The target is a C-type lectin domain-containing protein from Esox lucius.

Target sequence: MNEHSFYWDLFSGKHKCPKRWFEFQSQCFLIDKTARTWREAEHHCVSLGRNLESEHDSNCYSGHLASVHNPEEFQFLQALTQTVSLPLWIGGSAQDGRWSWSDSSKFNYKNWAKGKPENFDPARRPCIQMNYGEKHRWNDATCGMKFLSLCSLRTE

Starting binder sequence: MDDEEARRLIEEGRRALERARRGEASSKEVEDFTYRLQRMVSESPGVSPELKAEARKLALQLLPELVAILMAEEERQ

Co-folded model of the target and the binder:
């Protein structure tokens, strides 16, 4: 009985997926069409979530560059972004030789394009893009380059 | 939802995909079907796994059409 009501409340009534955000598995996703560095993109995604929290007493949302955790999520995000001709920033970055997601979720899934990450100087390419190459997988890249980006909102 | 309702939704969604590929569908129509199919997959325990697989595949086909329509609309404004 209540599973149907819970879904509807999360999606249409209380979940706060704003217009133009795309829902998948209790997250909302948005392609940000302004080219930004990785850090600028992460800050922008955070500000979008903070604006939604300030409109709510409960602090319902956390905004970040997107993370990817399984093949089903990859398939959805690939379909969402395949009309964009260039790679997009997602929330992966390296610090002290370890990859992590900016949303603090576990880095438990890899979808690197062939030959990636290059790793010959991790300080030079410590940020992750998706939609790279023929199979639209991941590339490690210099964080200061400007690209479109993929934001996500999660409920906390 | 049951299998009969699921089959109807899938058939309607396929027609929407055909219209979208011919440039004859609005973003609202394609968005509505994409959302309804995703909801069926995630929230309809009475629907067979086979129909859920069909619905998931169709939603993944509708989504890039929707994004293309929305991006074209924004570029014209």
């Amino acid at each position: 009985m209540n599973e149907h009501s819970f879904y509807w409340d999360l999606f249409s009534g209380k979940h706060k997926c704003p217009k133009r955000w795309f829902e998948f598995q209790s997250q909302c996703f948005l392609i940000d069409k302004t080219a930004r560095t990785w850090r600028e993109a992460e800050h922008h995604c955070v500000s979008l979530g903070r604006n939604l929290e300030s409109e709510h007493d409960s602090n319902c949302y956390s905004g970040h560059l997107a993370s990817v955790h399984n093949p089903e999520e990859f398939q959805f995000l690939q379909a969402l972004t395949q009309t964009v001709s260039l790679p997009l920033w997602i929330g992966g970055s390296a610090q002290d030789g370890r990859w992590s997601w900016s949303d603090s979720s576990k880095f438990n899934y890899k979808n690197w394009a062939k030959g990636k990450p290059e790793n010959f100087d991790p300080a030079r390419r410590p940020c992750i893009q998706m939609n790279y190459g023929e199979k639209h997988r991941w590339n490690d890249a210099t964080c200061g380059m400007k690209f479109l980006s993929l934001c996500s909102l999660r409920t906390e | 939802m049951d299998d009969e309702e699921a089959r109807r939704l899938i058939e309607e969604g396929r027609r929407a995909l055909e219209r979208a590929r011919r440039g004859e569908a609005s973003s609202k129509e394609v968005e509505d079907f994409t959302y309804r199919l995703q909801r069926m997959v995630s929230e309809s325990p009475g629907v067979s796994p086979e129909l859920k697989a069909e619905a998931r595949k169709l939603a993944l086909q509708l989504l890039p059409e929707l994004v293309a329509i929305l991006m074209a609309e924004e570029e014209r404004q």

All structures and changes in binding described here are computational predictions, and none has been checked by experiment.

## Trial 1: Ser42→Gly

Binder Ser42, in helix 2, has no steady contact with the target. What happens if it loses its side chain?

Result: The swap is predicted to be harmless, and the starting design remains the current lead. Gly42 makes no lasting contact either, so the serine probably contributes little.

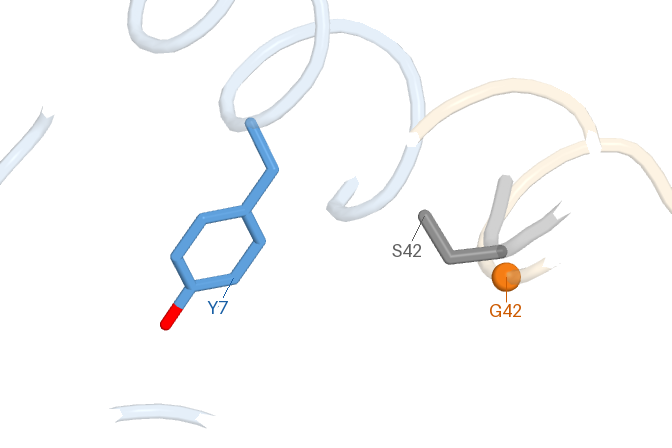
Ser42→Gly near target Tyr7, with the old residue in gray, the new in orange and the target in blue. Throughout, dashed lines are the polar contacts of just the one model drawn; the text counts only contacts that most of the models share.

## Trial 2: Leu60→Val

In helix 3, binder Leu60 rests against target Gln75. How does the shorter valine fare here?

Result: It is predicted to be very harmful, and leucine stays. No reliable bound arrangement emerges, so contacts cannot explain the loss, though leucine's nonpolar reach may matter.

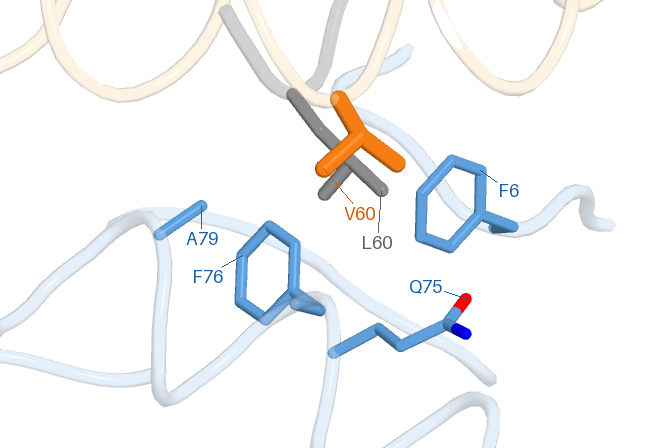
Leu60→Val with target Phe6, Gln75, Phe76 and Ala79.

## Trial 3: Val67→Ile

Binder Val67, also in helix 3, nestles against target Phe22 and Leu80. What does one extra carbon do?

Result: The swap is predicted to be very harmful and is dropped. Ile67 keeps both partners, but the binder shifts: its Gln38 and Leu63 meet target Trp8, while its Leu63 leaves target Leu80 and its Leu66 leaves target Phe22. The added bulk seems to dislodge neighboring contacts.

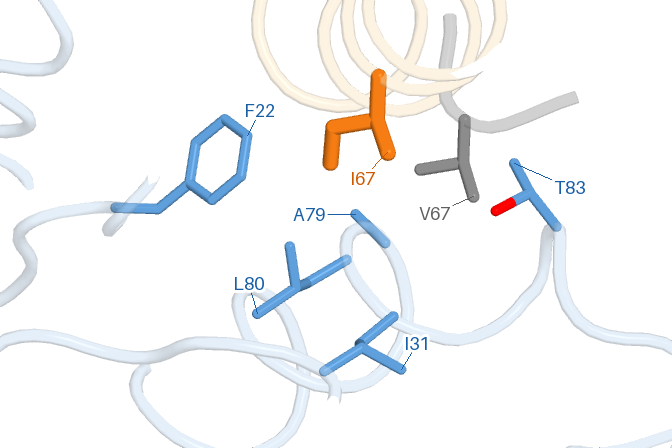
Val67→Ile among target Phe22, Ile31, Ala79, Leu80 and Thr83.

## Trial 4: Val67→Ser

What if the same valine, against target Phe22 and Leu80, becomes a small, polar serine?

Result: Serine is predicted to be harmful, so valine stays. Ser67 only grazes target Phe22, Leu80 and Thr83. Taken with isoleucine, this suggests a nonpolar space that closely fits valine.

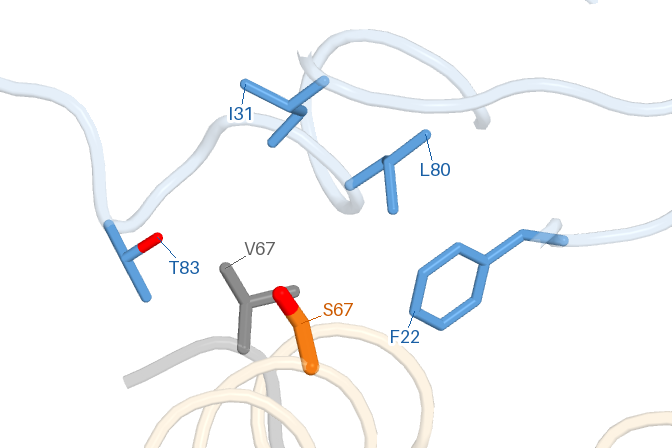
Val67→Ser with target Phe22, Ile31, Leu80 and Thr83.

## Trial 5: Leu66→Met

Binder Leu66, in helix 3, lies against Phe22 on a target strand. How does an unbranched methionine compare?

Result: The swap is predicted to be harmful and is set aside. Met66 still meets target Phe22, but the binder moves. Its more flexible side chain may brace the aromatic ring less well.

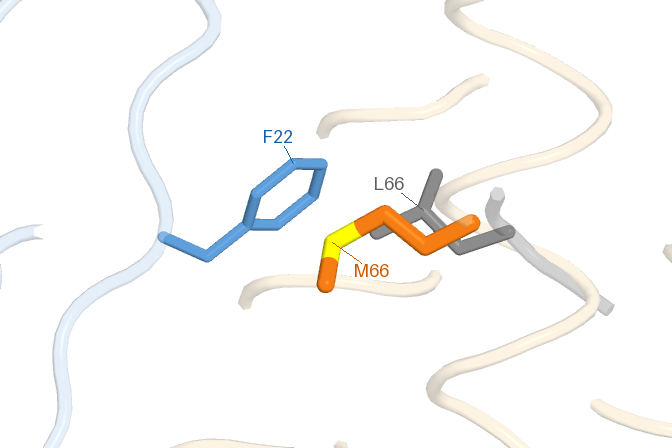
Leu66→Met beside target Phe22.

## Trial 6: Leu66→Ile

Isoleucine has leucine's atoms but branches closer to the backbone. What does that mean for binder Leu66's contact with target Phe22?

Result: Isoleucine is predicted to be harmful, and leucine is retained. Ile66 merely brushes target Leu10. The binder repositions, bringing its Thr34 and Gln38 to target Trp8 and taking its Leu70 off target Phe22. Shape appears to matter here as well as hydrophobicity.

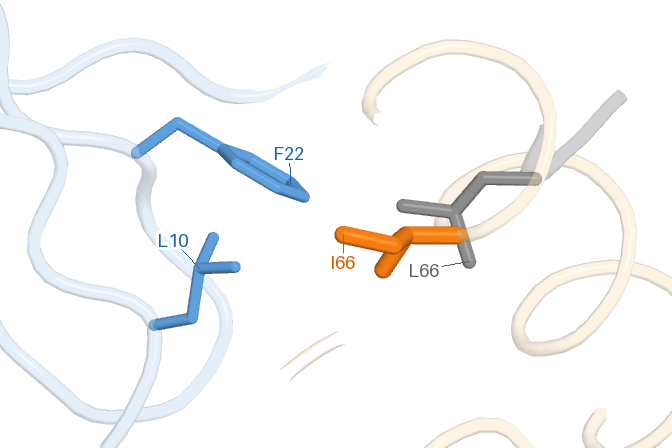
Leu66→Ile with target Leu10 and Phe22.

## Trial 7: Leu63→Phe

From helix 3, binder Leu63 reaches into a hydrophobic patch of target Phe22, Phe76, Ala79 and Leu80. How does an aromatic ring suit it?

Result: The ring is predicted to be harmful and is not kept. Phe63 holds those contacts and adds target Tyr7 and Leu10. The shifted binder also reaches target Phe11, but its Leu66 loses target Phe22. The new contacts apparently fail to compensate for the disturbed fit.

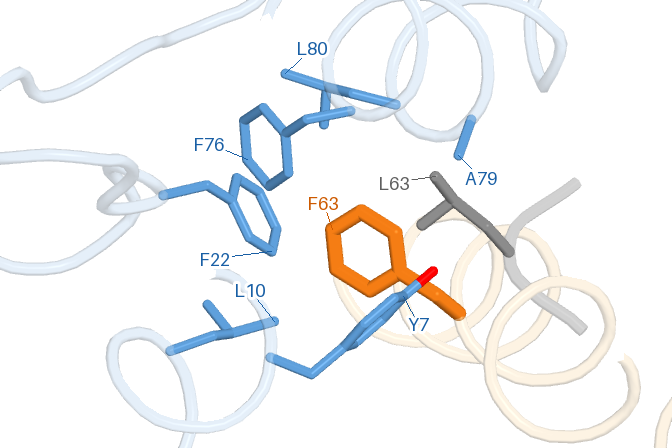
Leu63→Phe among target Tyr7, Leu10, Phe22, Phe76, Ala79 and Leu80.

## Trial 8: Ile69→Met

Binder Ile69 sits in helix 3 without a consistent target partner. Does methionine make a difference?

Result: The swap is predicted to be helpful and joins the current lead. Met69 has no consistent partner either, so its contacts do not explain the gain. One possibility is methionine's greater tendency to form helices.

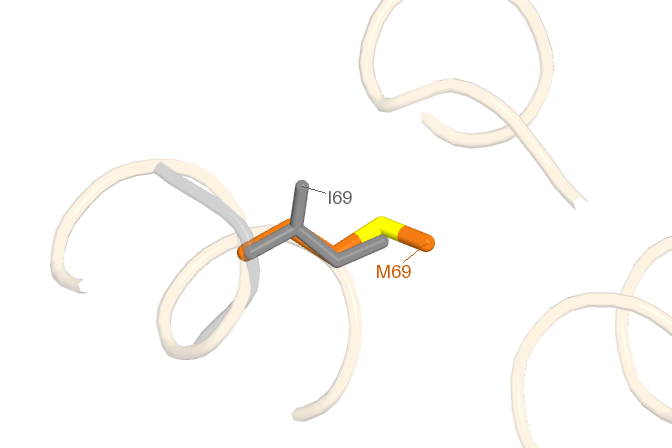
Ile69→Met, with the old binder overlaid on the new pose and no target residue close enough to draw.

## Trial 9: Ala68→Glu

Next door, binder Ala68 also lacks a steady target contact. What does a negative charge do here?

Result: Glutamate is predicted to be harmless, and the current lead keeps alanine. Glu68 finds no lasting partner and probably faces solvent.

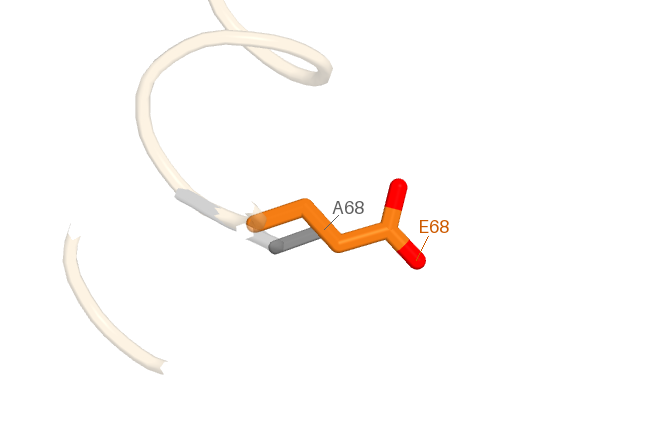
Ala68→Glu, with no target residue near enough to show.

## Trial 10: Glu31→Pro

Binder Glu31, in helix 2, makes no sustained contact with the target. What follows if it becomes proline?

Result: Proline is predicted to be very harmful and is discarded. Pro31 touches target Tyr7 and the binder shifts, gaining contacts elsewhere while its Tyr35 loses both packing and a hydrogen bond with target Glu23. Proline lacks the backbone NH that helices use for hydrogen bonding, so it may distort helix 2.

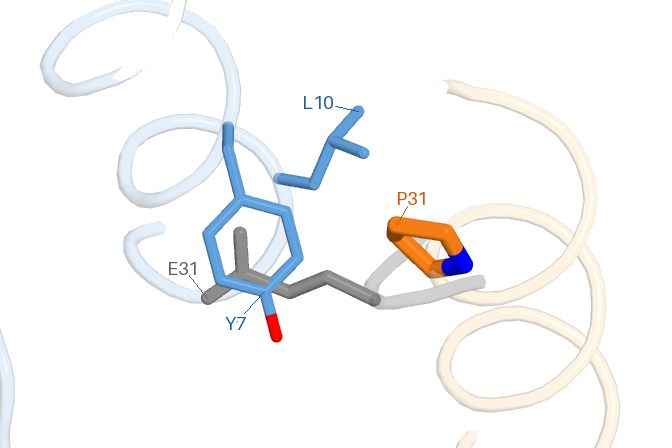
Glu31→Pro near target Tyr7 and Leu10.

## Trial 11: Met71→Asp

Late in helix 3, binder Met71 leans on target Lys33. How does a short, acidic side chain compare?

Result: Aspartate is predicted to be very helpful and enters the current lead. Asp71 forms salt bridges with target Arg20 and Lys33, and the binder resettles with its Leu70 against that arginine. Pairing a negative charge with these positive ones is the likely benefit.

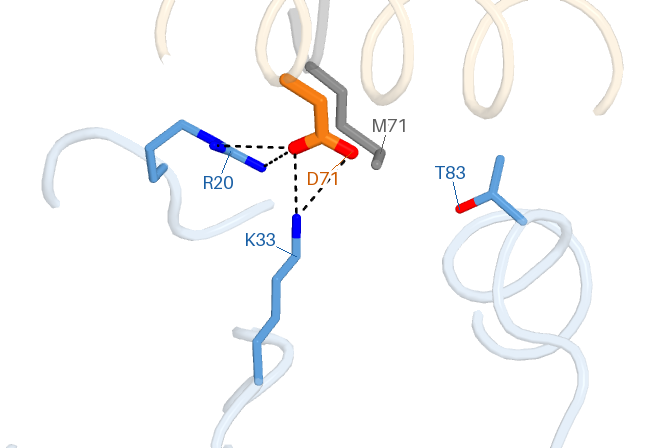
Met71→Asp with target Arg20, Lys33 and Thr83.

## Trial 12: Gln38→Leu

In the current lead, Gln38 of helix 2 sits against target Phe24. What happens when this polar residue becomes leucine?

Result: The swap is predicted to be helpful and is carried forward. The binder adjusts so that its Leu38 and Leu60 both touch target Phe76. A nonpolar side chain plausibly covers this ring better than an amide can.

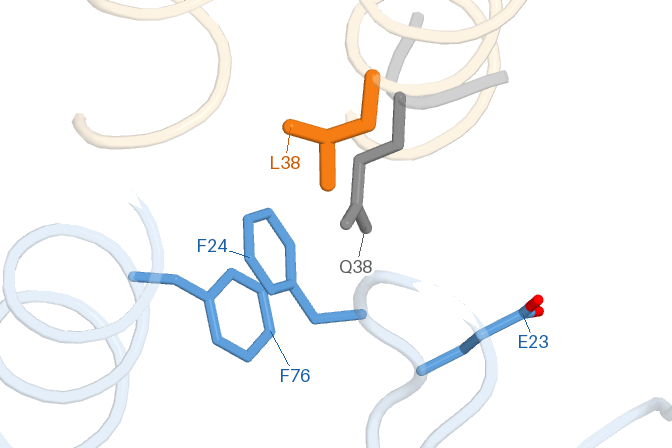
Gln38→Leu with target Glu23, Phe24 and Phe76.

## Trial 13: Leu60→Lys

Binder Leu60 now contacts Gln75, Phe76 and Ala79 on a target helix. How does a long, positively charged lysine fare?

Result: It is predicted to be very harmful, so leucine stays. The binder moves, and Lys60 retains only target Ala79. Valine is shorter and lysine is charged, so both may lack the nonpolar surface this position needs.

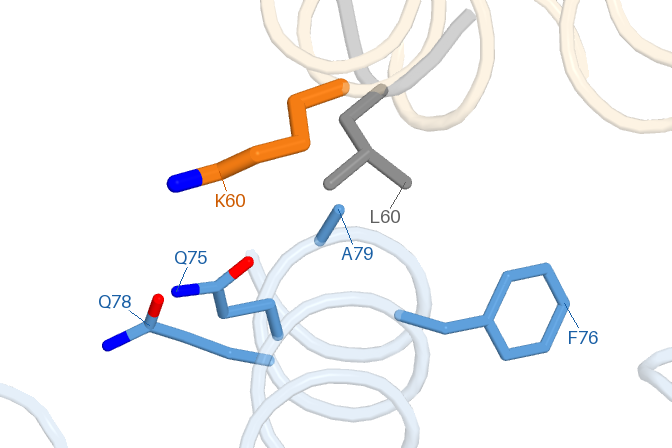
Leu60→Lys with target Gln75, Phe76, Gln78 and Ala79.

## Trial 14: Leu63→Ile

Binder Leu63 meets target Phe22, Phe76, Ala79 and Leu80. What if its branching changes while its size stays the same?

Result: The swap is predicted to be harmful and is left out. Ile63 loses target Phe22, and binder Leu60 loses target Phe76. As with phenylalanine, departing from leucine's shape seems to upset the surrounding packing.

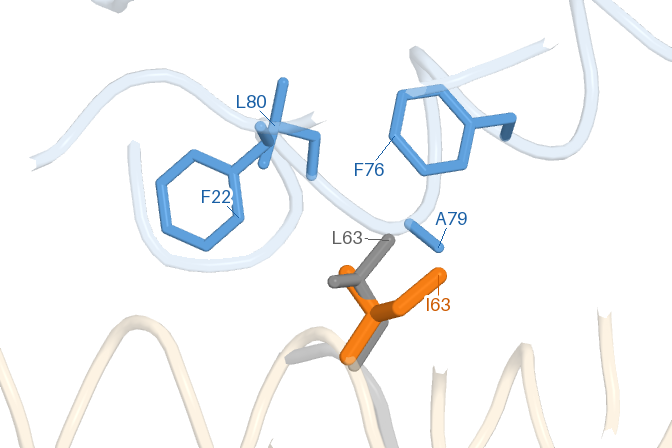
Leu63→Ile among target Phe22, Phe76, Ala79 and Leu80.

## Trial 15: Glu74→Asp

Near the end of helix 3, binder Glu74 forms a salt bridge with target Arg20. Does shortening it matter?

Result: Aspartate is predicted to be harmless, and the current lead keeps glutamate. Asp74 preserves the bridge, suggesting that the exact length of the acid matters little.

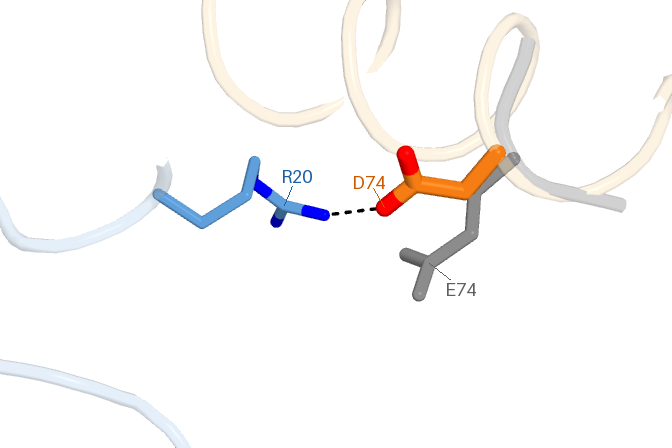
Glu74→Asp beside target Arg20.

## Trial 16: Tyr35→Glu

Binder Tyr35, in helix 2, lies against target Glu23 and hydrogen-bonds to its backbone. What does glutamate do in its place?

Result: It is predicted to be harmful, and tyrosine remains. Glu35 has no steady target contact. It lacks the ring's packing surface, and the like charge of target Glu23 may repel it.

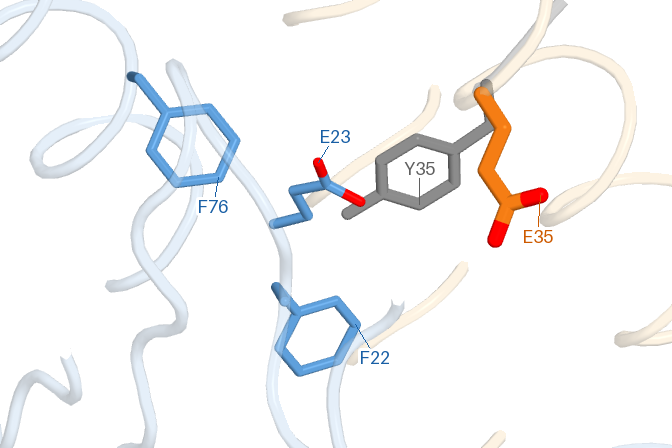
Tyr35→Glu with target Phe22, Glu23 and Phe76.

## What the predictions favor

The best design carries Gln38→Leu + Ile69→Met + Met71→Asp. Together these swaps are predicted to be very helpful relative to the start, and the interface is modelled with confidence.

Final binder sequence: MDDEEARRLIEEGRRALERARRGEASSKEVEDFTYRLLRMVSESPGVSPELKAEARKLALQLLPELVAMLDAEEERQ

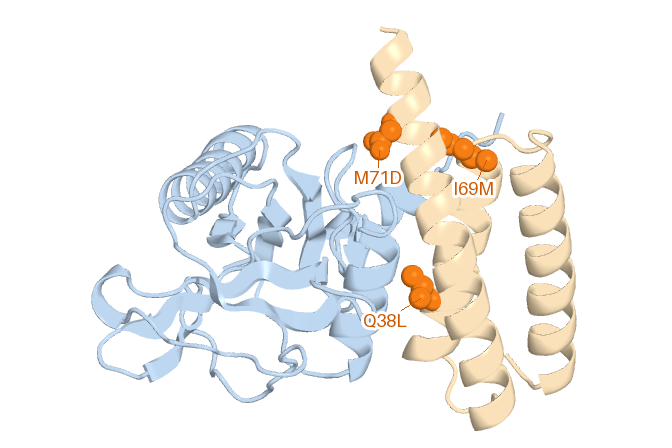
The final complex, with the target pale blue, the binder pale orange and the side chains from Gln38→Leu + Ile69→Met + Met71→Asp as orange spheres.

The predictions favor a closely fitted nonpolar face on binder helix 3. Its Leu60, Leu63, Leu66 and Val67 cover the target patch around Phe22, Phe76, Ala79 and Leu80, and every swap tried at these positions is predicted to be harmful. Binder Pro64 and Leu70 extend that face but are untested.

Beside the patch, the predictions favor acidic side chains: aspartate at binder position 71 for target Arg20 and Lys33, and either acid at 74 for the arginine. On binder helix 2, they favor leucine at 38 against target Phe76 and tyrosine at 35 against target Glu23. Methionine is preferred at binder position 69, although it makes no steady contact.

The changes to avoid, by these predictions, are altered size, branching or polarity in the nonpolar face, proline at binder position 31, and an acid in place of binder Tyr35.